Nanobody swaps against a Chloroflexota thioredoxin-like fold protein

The starting design was a 122-residue nanobody that lay across a helical face of its target, a thioredoxin-like fold domain-containing protein from unclassified Chloroflexota. All structures and outcomes here were computed, with the effect of each swap inferred from a predicted interface and never measured.

Target sequence: MEIKILCYRTPVCYSVWRVVQQAINQLSPQFPDADITINMIKDSTEIAKYTHNLLLPSLVINEKLICSGHIPSNEEVVAWLQVALATSGYQPVAMNG

Starting nanobody: QVQLQESGGGLVQAGGSLRLSCAKSGRTFVLNGMGWFRQAPGKEREFVAAIRWFDGSTNYADSVKGRFTILRDKGMNTAYLQMNSLEPEDTAVYYCAATTSDGPFPRAPKFWGQGTQVTVSS

This is the structural model for those sequences.
Amino acid sequence: MEIKILCYRTPVCYSVWRVVQQAINQLSPQFPDADITINMIKDSTEIAKYTHNLLLPSLVINEKLICSGHIPSNEEVVAWLQVALATSGYQPVAMNG
Amino acid sequence: QVQLQESGGGLVQAGGSLRLSCAKSGRTFVLNGMGWFRQAPGKEREFVAAIRWFDGSTNYADSVKGRFTILRDKGMNTAYLQMNSLEPEDTAVYYCAATTSDGPFPRAPKFWGQGTQVTVSS
Repeated sequence: MEIKILCYRTPVCYSVWRVVQQAINQLSPQFPDADITINMIKDSTEIAKYTHNLLLPSLVINEKLICSGHIPSNEEVVAWLQVALATSGYQPVAMNG
Repeated sequence: QVQLQESGGGLVQAGGSLRLSCAKSGRTFVLNGMGWFRQAPGKEREFVAAIRWFDGSTNYADSVKGRFTILRDKGMNTAYLQMNSLEPEDTAVYYCAATTSDGPFPRAPKFWGQGTQVTVSS
């Protein structure tokens, strides 16, 4: 599963990366062996493949534009990652039921 | 739950080289950084080197600067400590450590390995 963070300025890129990291870590007990790659995309030509350059920061999960124009909340990213993990064929491990 | 496992320790002659590895369990869990500390007999544990996951930036203790290099793998699961020009004073138990904290690598990181012995003979 690949996550792309589309952004120009490093502090904004880091803010999105931290929200994504925290969401992944919240989900990690349920998906301890998911293969997740996080890539930062700052190149305007690559960004244009997904969204307008004025709609940043943006989050792309498995080549699908998921959000644009704002830093997402933790709750939003957790929900999007749960769907993306299931769509990628990962099954949550049983914890207590 | 994150677990860290060191490897690569051993006995080496002064002037020699050694490469330590630290692997984290739980492939999905994302760290902010990994680092190395060491503790010689009768001394306090001291910082050696750290690397941040976000941008790959590194920080070194003055005593090892220019001799040691910290590296990370592409998958963000393993850090390496390349130790060159080893001296008897480098003899210690080397501990891998990791953090999810922002900012500089902390003095008391949350995650620790069990340690690996490095012995440098004269």

Residues are numbered sequentially along each chain, not by an antibody scheme. The nanobody's CDR1 ran along the target's helix from Trp17 to Ser28 and reached the loop and strand at Phe31 to Asp35. CDR2 sat near the target's Tyr14 and Trp17, and CDR3 beside Tyr14 and Arg18. Every swap was made in the nanobody, and each mutant was built on and compared with the baseline, meaning the best design up to that point.

The first mutant was Phe54→Trp in CDR2. The phenylalanine had rested in a largely hydrophobic patch formed by the target's Thr10, Cys13, Tyr14, Trp17 and Met40. This mutant was expected to be a much weaker binder. It could not be placed reliably on the target, perhaps because the larger indole ring did not fit the patch.

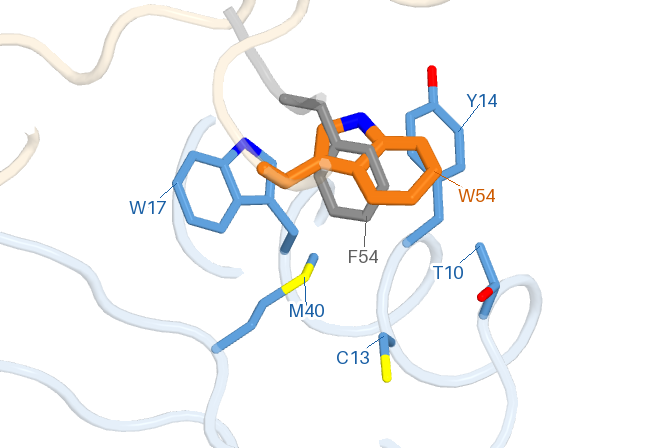
Phe54→Trp beside target Thr10, Cys13, Tyr14, Trp17 and Met40, with the old side chain gray, the new one orange and the target's residues blue. Throughout, dashed lines are the polar contacts of just the one model drawn; some don't hold up in repeat predictions, and the text doesn't count them.

Phe29→Tyr in CDR1 came together with Phe54→Leu. Phe29 had lain against the target's Asn25, and Phe54 in its hydrophobic patch. The modelled interaction got far weaker, and no dependable binding arrangement emerged. Leucine lacks a flat aromatic face and tyrosine adds a hydroxyl, but their effects could not be separated.

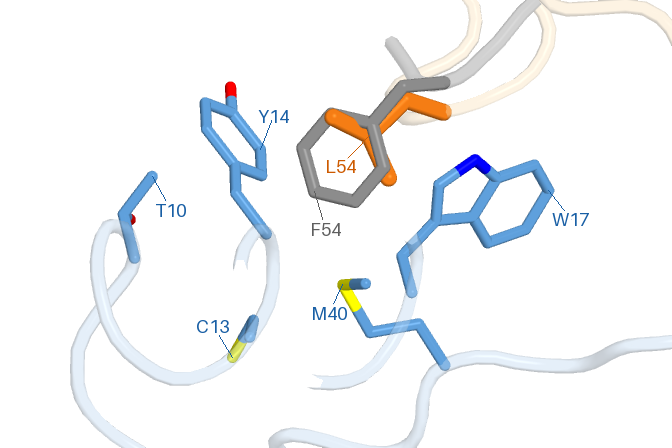
Phe54→Leu with target Thr10, Cys13, Tyr14, Trp17 and Met40.

Arg27→Gly removed a CDR1 side chain that had formed a salt bridge with the target's Asp35, while its backbone hydrogen-bonded to that of Pro32. A much weaker binder was predicted, with no trustworthy placement. Glycine gives up the charge and loosens the backbone, and either change could have unsettled this end of the loop.

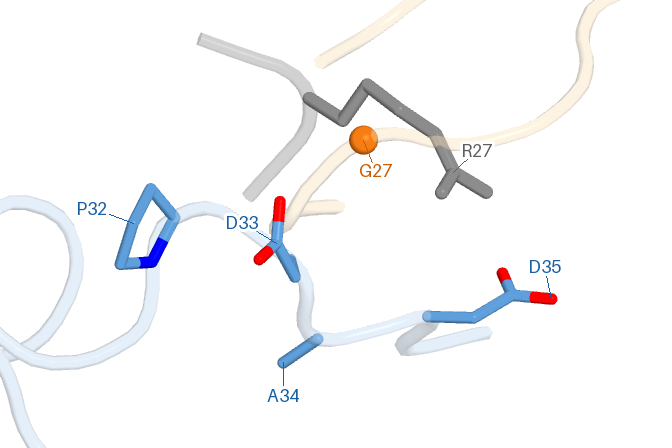
Arg27→Gly next to target Pro32, Asp33, Ala34 and Asp35.

Trp53→Gln in CDR2 was paired with Ser101→Asn in CDR3. Trp53 had only grazed the target's Trp17, and Ser101 had no lasting contact. The modelled interaction got stronger, and this mutant became the baseline. Gln53 settled against Trp17, the nanobody's Val30 lost its contact with that ring, and Asn101 still had no steady partner. The slimmer glutamine may have fitted better beside Trp17, although neither swap was tested alone.

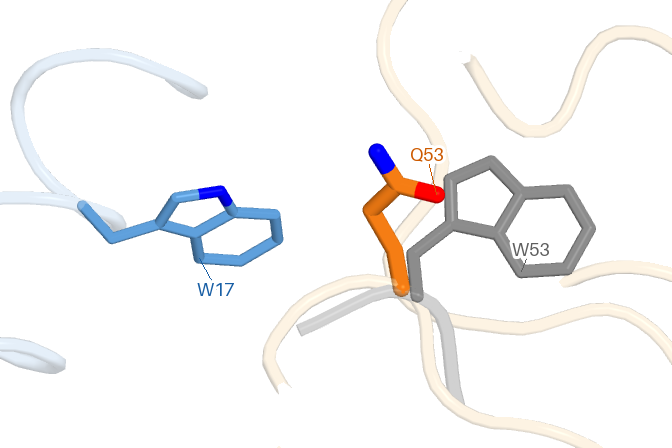
Trp53→Gln alongside target Trp17.

Thr28→Met and Phe29→Ser changed neighbors in CDR1. Thr28 had touched the target's Ser28 and Pro32 and hydrogen-bonded to the backbone from Phe31 to Ala34, while Phe29 had covered Asn25. The result was expected to be a far weaker binder. Met28 reached the target's Ile24, Leu27, Ser28, Phe31, Ala34 and Ile36 and made a backbone bond with Ala34, but Ser29 only brushed the helix. The nanobody's Asn32 and Thr100 also lost their hydrogen bonds to Tyr14 and Arg18. Extra hydrophobic contact apparently could not replace the threonine's polar network and the phenyl ring.

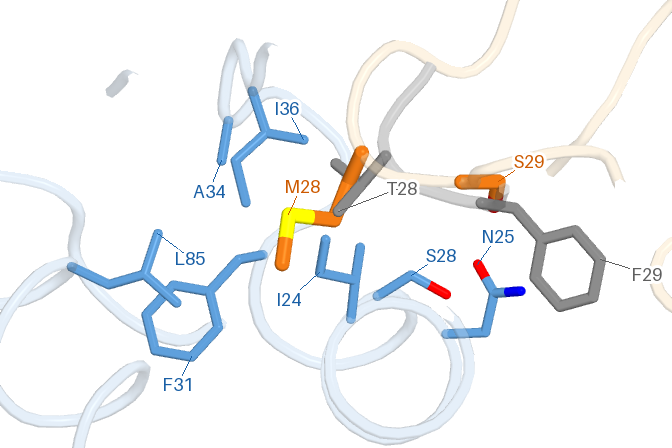
Thr28→Met and Phe29→Ser among target Ile24, Asn25, Ser28, Phe31, Ala34, Ile36 and Leu85.

Another mutant combined Thr28→Tyr with Phe29→Gln, again replacing the residues that met the target's loop and Asn25. The modelled interaction weakened. Tyr28 leaned on the target's Ile24 and Ile36 and hydrogen-bonded to Ser28 and the Ile36 backbone. Gln29 stayed against Asn25 and also bonded to Ser28. In the nanobody, Val30 regained Trp17, while Arg27 lost its salt bridge. Losing the threonine's bonds to the loop was a plausible cause, though the glutamine may have shared the cost.

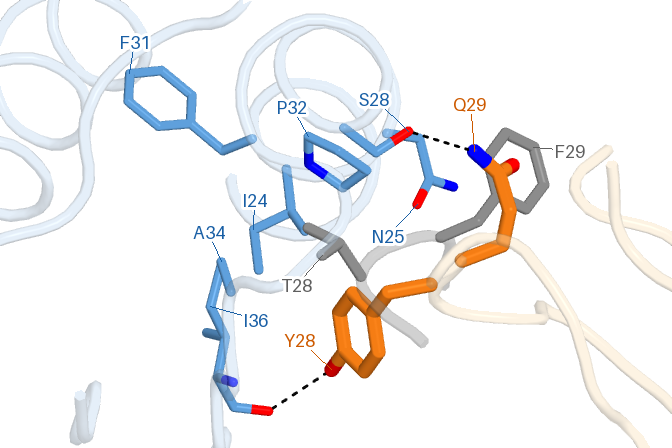
Thr28→Tyr and Phe29→Gln among target Ile24, Asn25, Ser28, Phe31, Pro32, Ala34 and Ile36.

Phe54→Ala reduced the side chain lying against the target's Tyr14, Trp17 and Met40 to a methyl group. The mutant was expected to bind far more weakly, and its position on the target was uncertain. Alanine presumably left most of the patch unfilled.

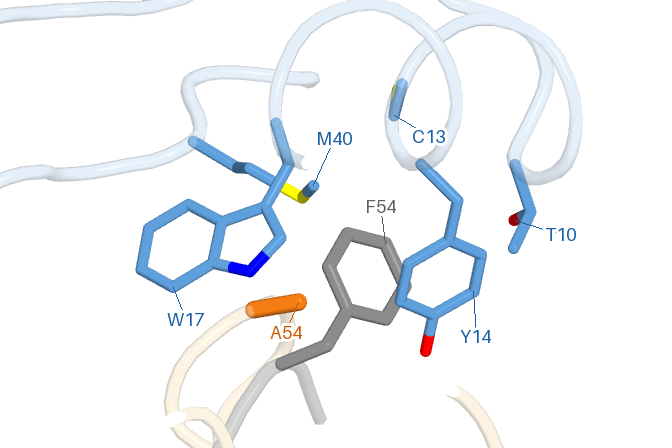
Phe54→Ala with target Thr10, Cys13, Tyr14, Trp17 and Met40.

Phe29→Asn, made alone, replaced the ring over the target's Asn25 with a small amide. A weaker binder was predicted. Asn29 hydrogen-bonded to the target's Ser28 but no longer lay against Asn25, suggesting that broad contact with the helix was worth more here than an exposed hydrogen bond.

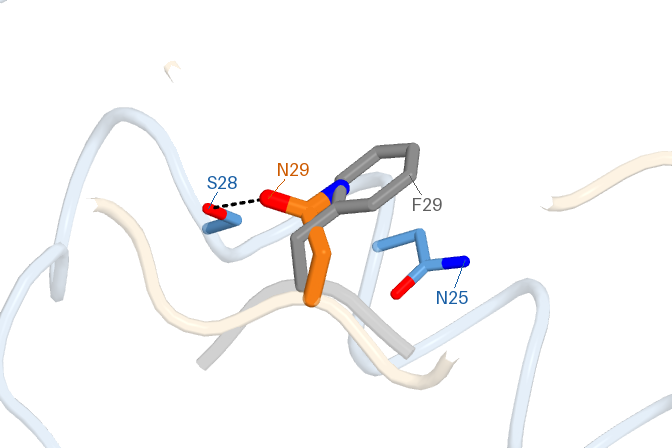
Phe29→Asn near target Asn25 and Ser28.

In CDR3, Asp102→Phe replaced a residue that had nestled against the target's Tyr14 and Arg18, with a hydrogen bond to the first and a salt bridge to the second. The modelled interaction got much weaker, and the complex had no reliable arrangement. A phenyl ring can make neither bond and may also have crowded the site.

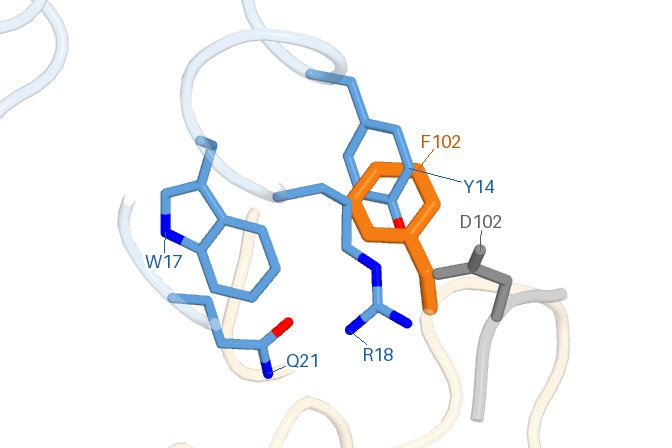
Asp102→Phe laid onto the baseline's pose, with target Tyr14, Trp17, Arg18 and Gln21.

Phe54→Val put a small branched side chain where the ring had spanned the target's Thr10, Cys13, Tyr14, Trp17 and Met40. This was expected to be a much weaker binder, and it could not be docked convincingly. Valine is hydrophobic but probably lacked the reach and flat shape needed.

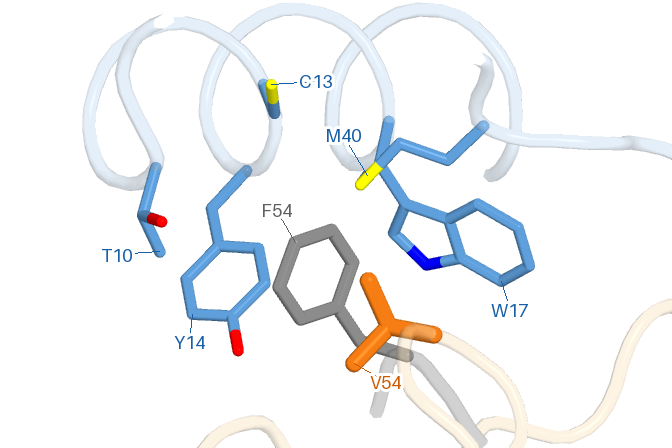
Phe54→Val with target Thr10, Cys13, Tyr14, Trp17 and Met40.

Leu31→Val shortened a CDR1 side chain that had only skimmed the target's Trp17 and Gln21. Predicted binding stayed about the same, and the swap was not kept. Val31 was just as peripheral, which probably explained the tolerance. The nanobody's Asn32 gained hydrogen bonds to Arg18 and Gln21 without evident benefit.

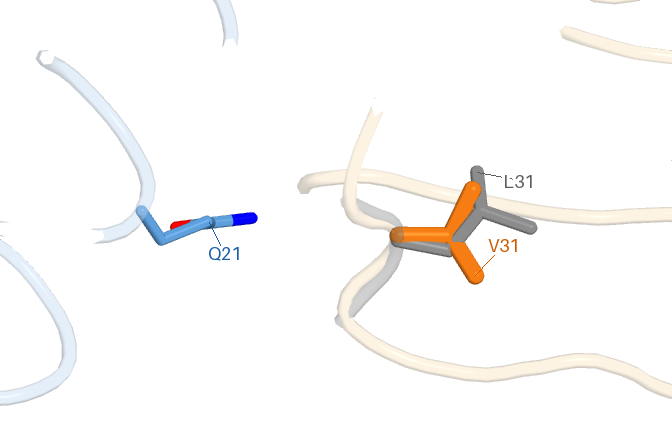
Leu31→Val near target Gln21.

Arg27→Lys was combined with Phe54→Ile. The arginine had bonded to the target's Pro32 and Asp35, and the phenylalanine had filled the patch by Trp17. The modelled interaction became far weaker. Lys27 made only faint contact with Pro32 and Ala34, and Ile54 kept Tyr14, Trp17 and Met40 but missed Thr10 and Cys13. The nanobody's Asp55 gained a hydrogen bond to Tyr14, while its Thr28, Asn32 and Thr100 lost bonds to Pro32, Tyr14 and Arg18, respectively. Preserving charge and hydrophobicity seemed insufficient, though either swap could have been responsible.

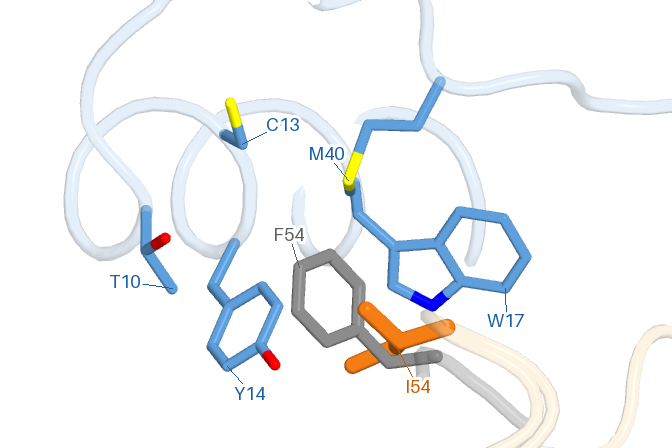
Phe54→Ile with target Thr10, Cys13, Tyr14, Trp17 and Met40.

Asp102→Gly deleted the carboxylate that had engaged the target's Tyr14 and Arg18. The mutant was expected to be a far weaker binder and found no well-defined position. Since glycine fared as poorly as phenylalanine, loss of the aspartate's interactions was a likelier explanation than crowding alone.

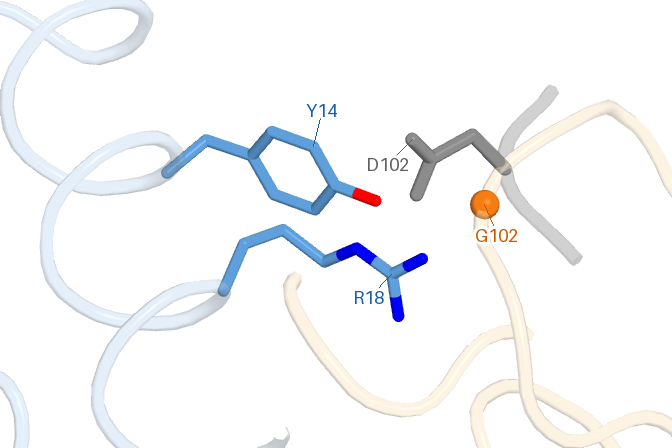
Asp102→Gly laid onto the baseline's pose, with target Tyr14 and Arg18.

At the start of CDR1, Gly26→Pro replaced a residue in only glancing contact with the target's Pro32. The modelled interaction got stronger, and the swap joined the baseline. Pro26 rested against Pro32, and the nanobody's Val30 recovered its contact with Trp17. Proline offered a nonpolar ring and may also have stiffened the loop in a suitable shape.

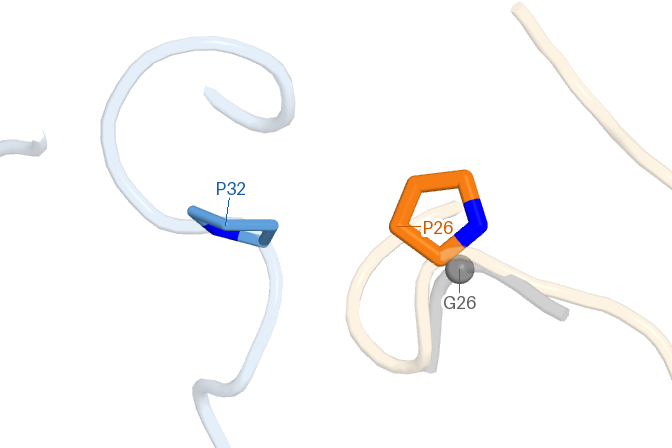
Gly26→Pro beside target Pro32.

Val30→Tyr enlarged a CDR1 residue that had sat among the target's Trp17, Gln21 and Ile24, with its backbone hydrogen-bonded to Gln21 and Asn25. A much weaker binder was predicted. Tyr30 kept those bonds and the Ile24 contact, touched Ile38, and bonded to the backbone of Ile36 and Ile38. It no longer nestled against Trp17 or Gln21, so the long ring may have traded a snug fit on the helix for a poorer one by the strand.

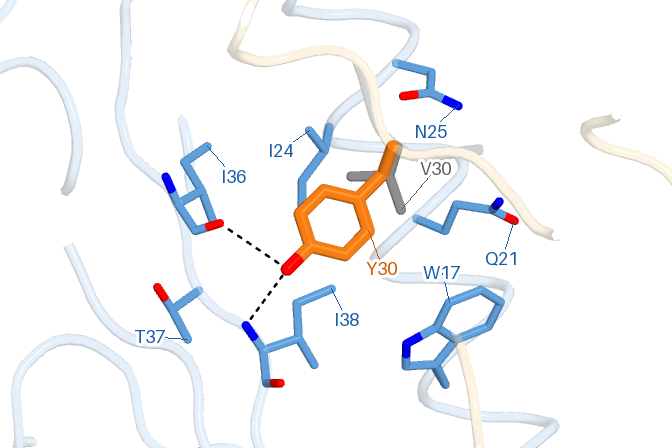
Val30→Tyr among target Trp17, Gln21, Ile24, Asn25, Ile36, Thr37 and Ile38.

Pro109→Val altered a CDR3 position with no persistent target contact. This mutant was expected to be a stronger binder and became the baseline. Val109 stayed clear of the target too, so contacts did not explain the gain. An indirect effect on the shape of CDR3 was possible.

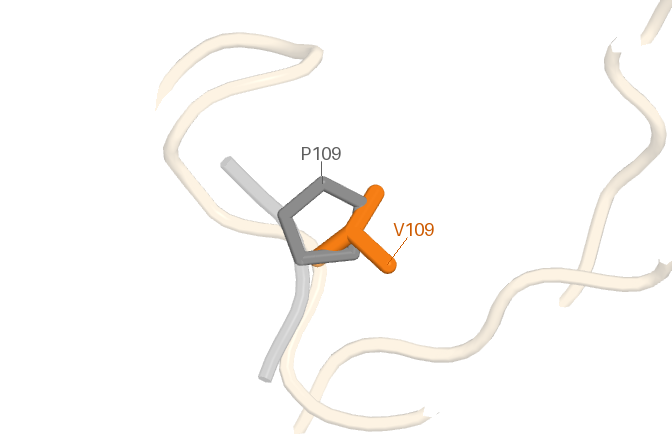
Pro109→Val, with no target residue close enough to be drawn.

Thr100→Leu and Asn101→Glu were made together in CDR3. Thr100 had hydrogen-bonded through its backbone to the target's Arg18, which Asn101 only brushed. The modelled interaction was essentially unchanged, and the baseline stayed. Leu100 kept the backbone bond and added one to Gln21, while Glu101 formed a salt bridge with Arg18. Such exposed polar contacts may have gained little over contact with water.

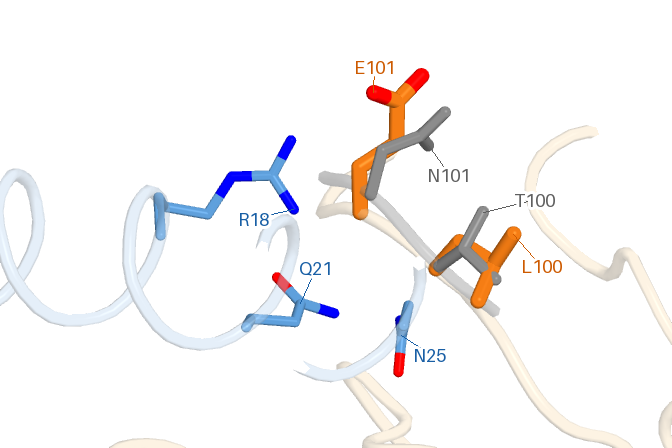
Thr100→Leu and Asn101→Glu near target Arg18, Gln21 and Asn25.

Asn101→Asp was paired with Val109→Pro, which restored the original proline. Asn101 had been at the fringe of the target's Arg18, and Val109 out of reach. The mutant was expected to be a weaker binder. Neither new residue made steady contact. The decline agreed with the earlier preference for valine at 109, but the aspartate could also have contributed.

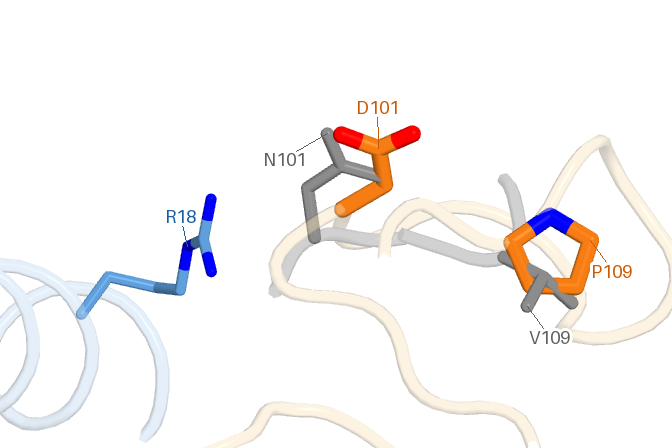
Asn101→Asp and Val109→Pro, with target Arg18.

Asn32→Tyr replaced the CDR1 amide that had hydrogen-bonded to the target's Tyr14. The modelled interaction got far weaker, leaving no credible placement. The bulky ring probably could not make that bond within the available space.

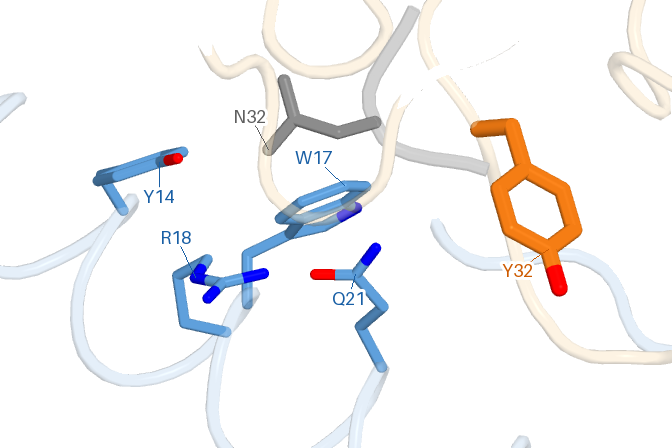
Asn32→Tyr laid onto the baseline's pose, with target Tyr14, Trp17, Arg18 and Gln21.

The best design overall carried Gly26→Pro, Trp53→Gln, Ser101→Asn and Pro109→Val. Its interface was predicted with confidence, and it was expected to be a much stronger binder than the starting nanobody.

Final nanobody: QVQLQESGGGLVQAGGSLRLSCAKSPRTFVLNGMGWFRQAPGKEREFVAAIRQFDGSTNYADSVKGRFTILRDKGMNTAYLQMNSLEPEDTAVYYCAATTNDGPFPRAVKFWGQGTQVTVSS

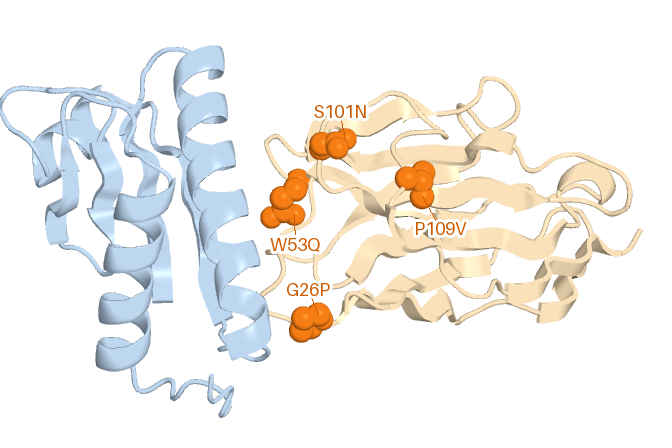
The whole final complex, with the target pale blue, the nanobody pale orange and the side chains that differ from the start as orange spheres.

The predictions favored a binder with phenylalanine at 54, filling the target's patch of Thr10, Cys13, Tyr14, Trp17 and Met40, and with the small polar Asn32 and Asp102 hydrogen-bonded to the target's Tyr14. In CDR1 they favored Pro26 and Arg27 along the target's Pro32 loop, Thr28 bonding to that loop's backbone, the Phe29 ring over Asn25, and a compact Val30 against the helix. Thr28 was only ever changed together with Phe29, so its own share was less certain. In the final model, Arg27 and Asp102 remained in contact with the target without their earlier salt bridges, so fit may have mattered as well as charge.

Valine at the binder's position 109 was favored, as was Gln53 when introduced with Asn101, while positions 31, 100 and 101 showed some tolerance. The predictions argued against larger or nonaromatic side chains at 54, bulky rings at 30, 32 or 102, glycine at 27 or 102, and giving up close-fitting contacts merely to add hydrogen bonds.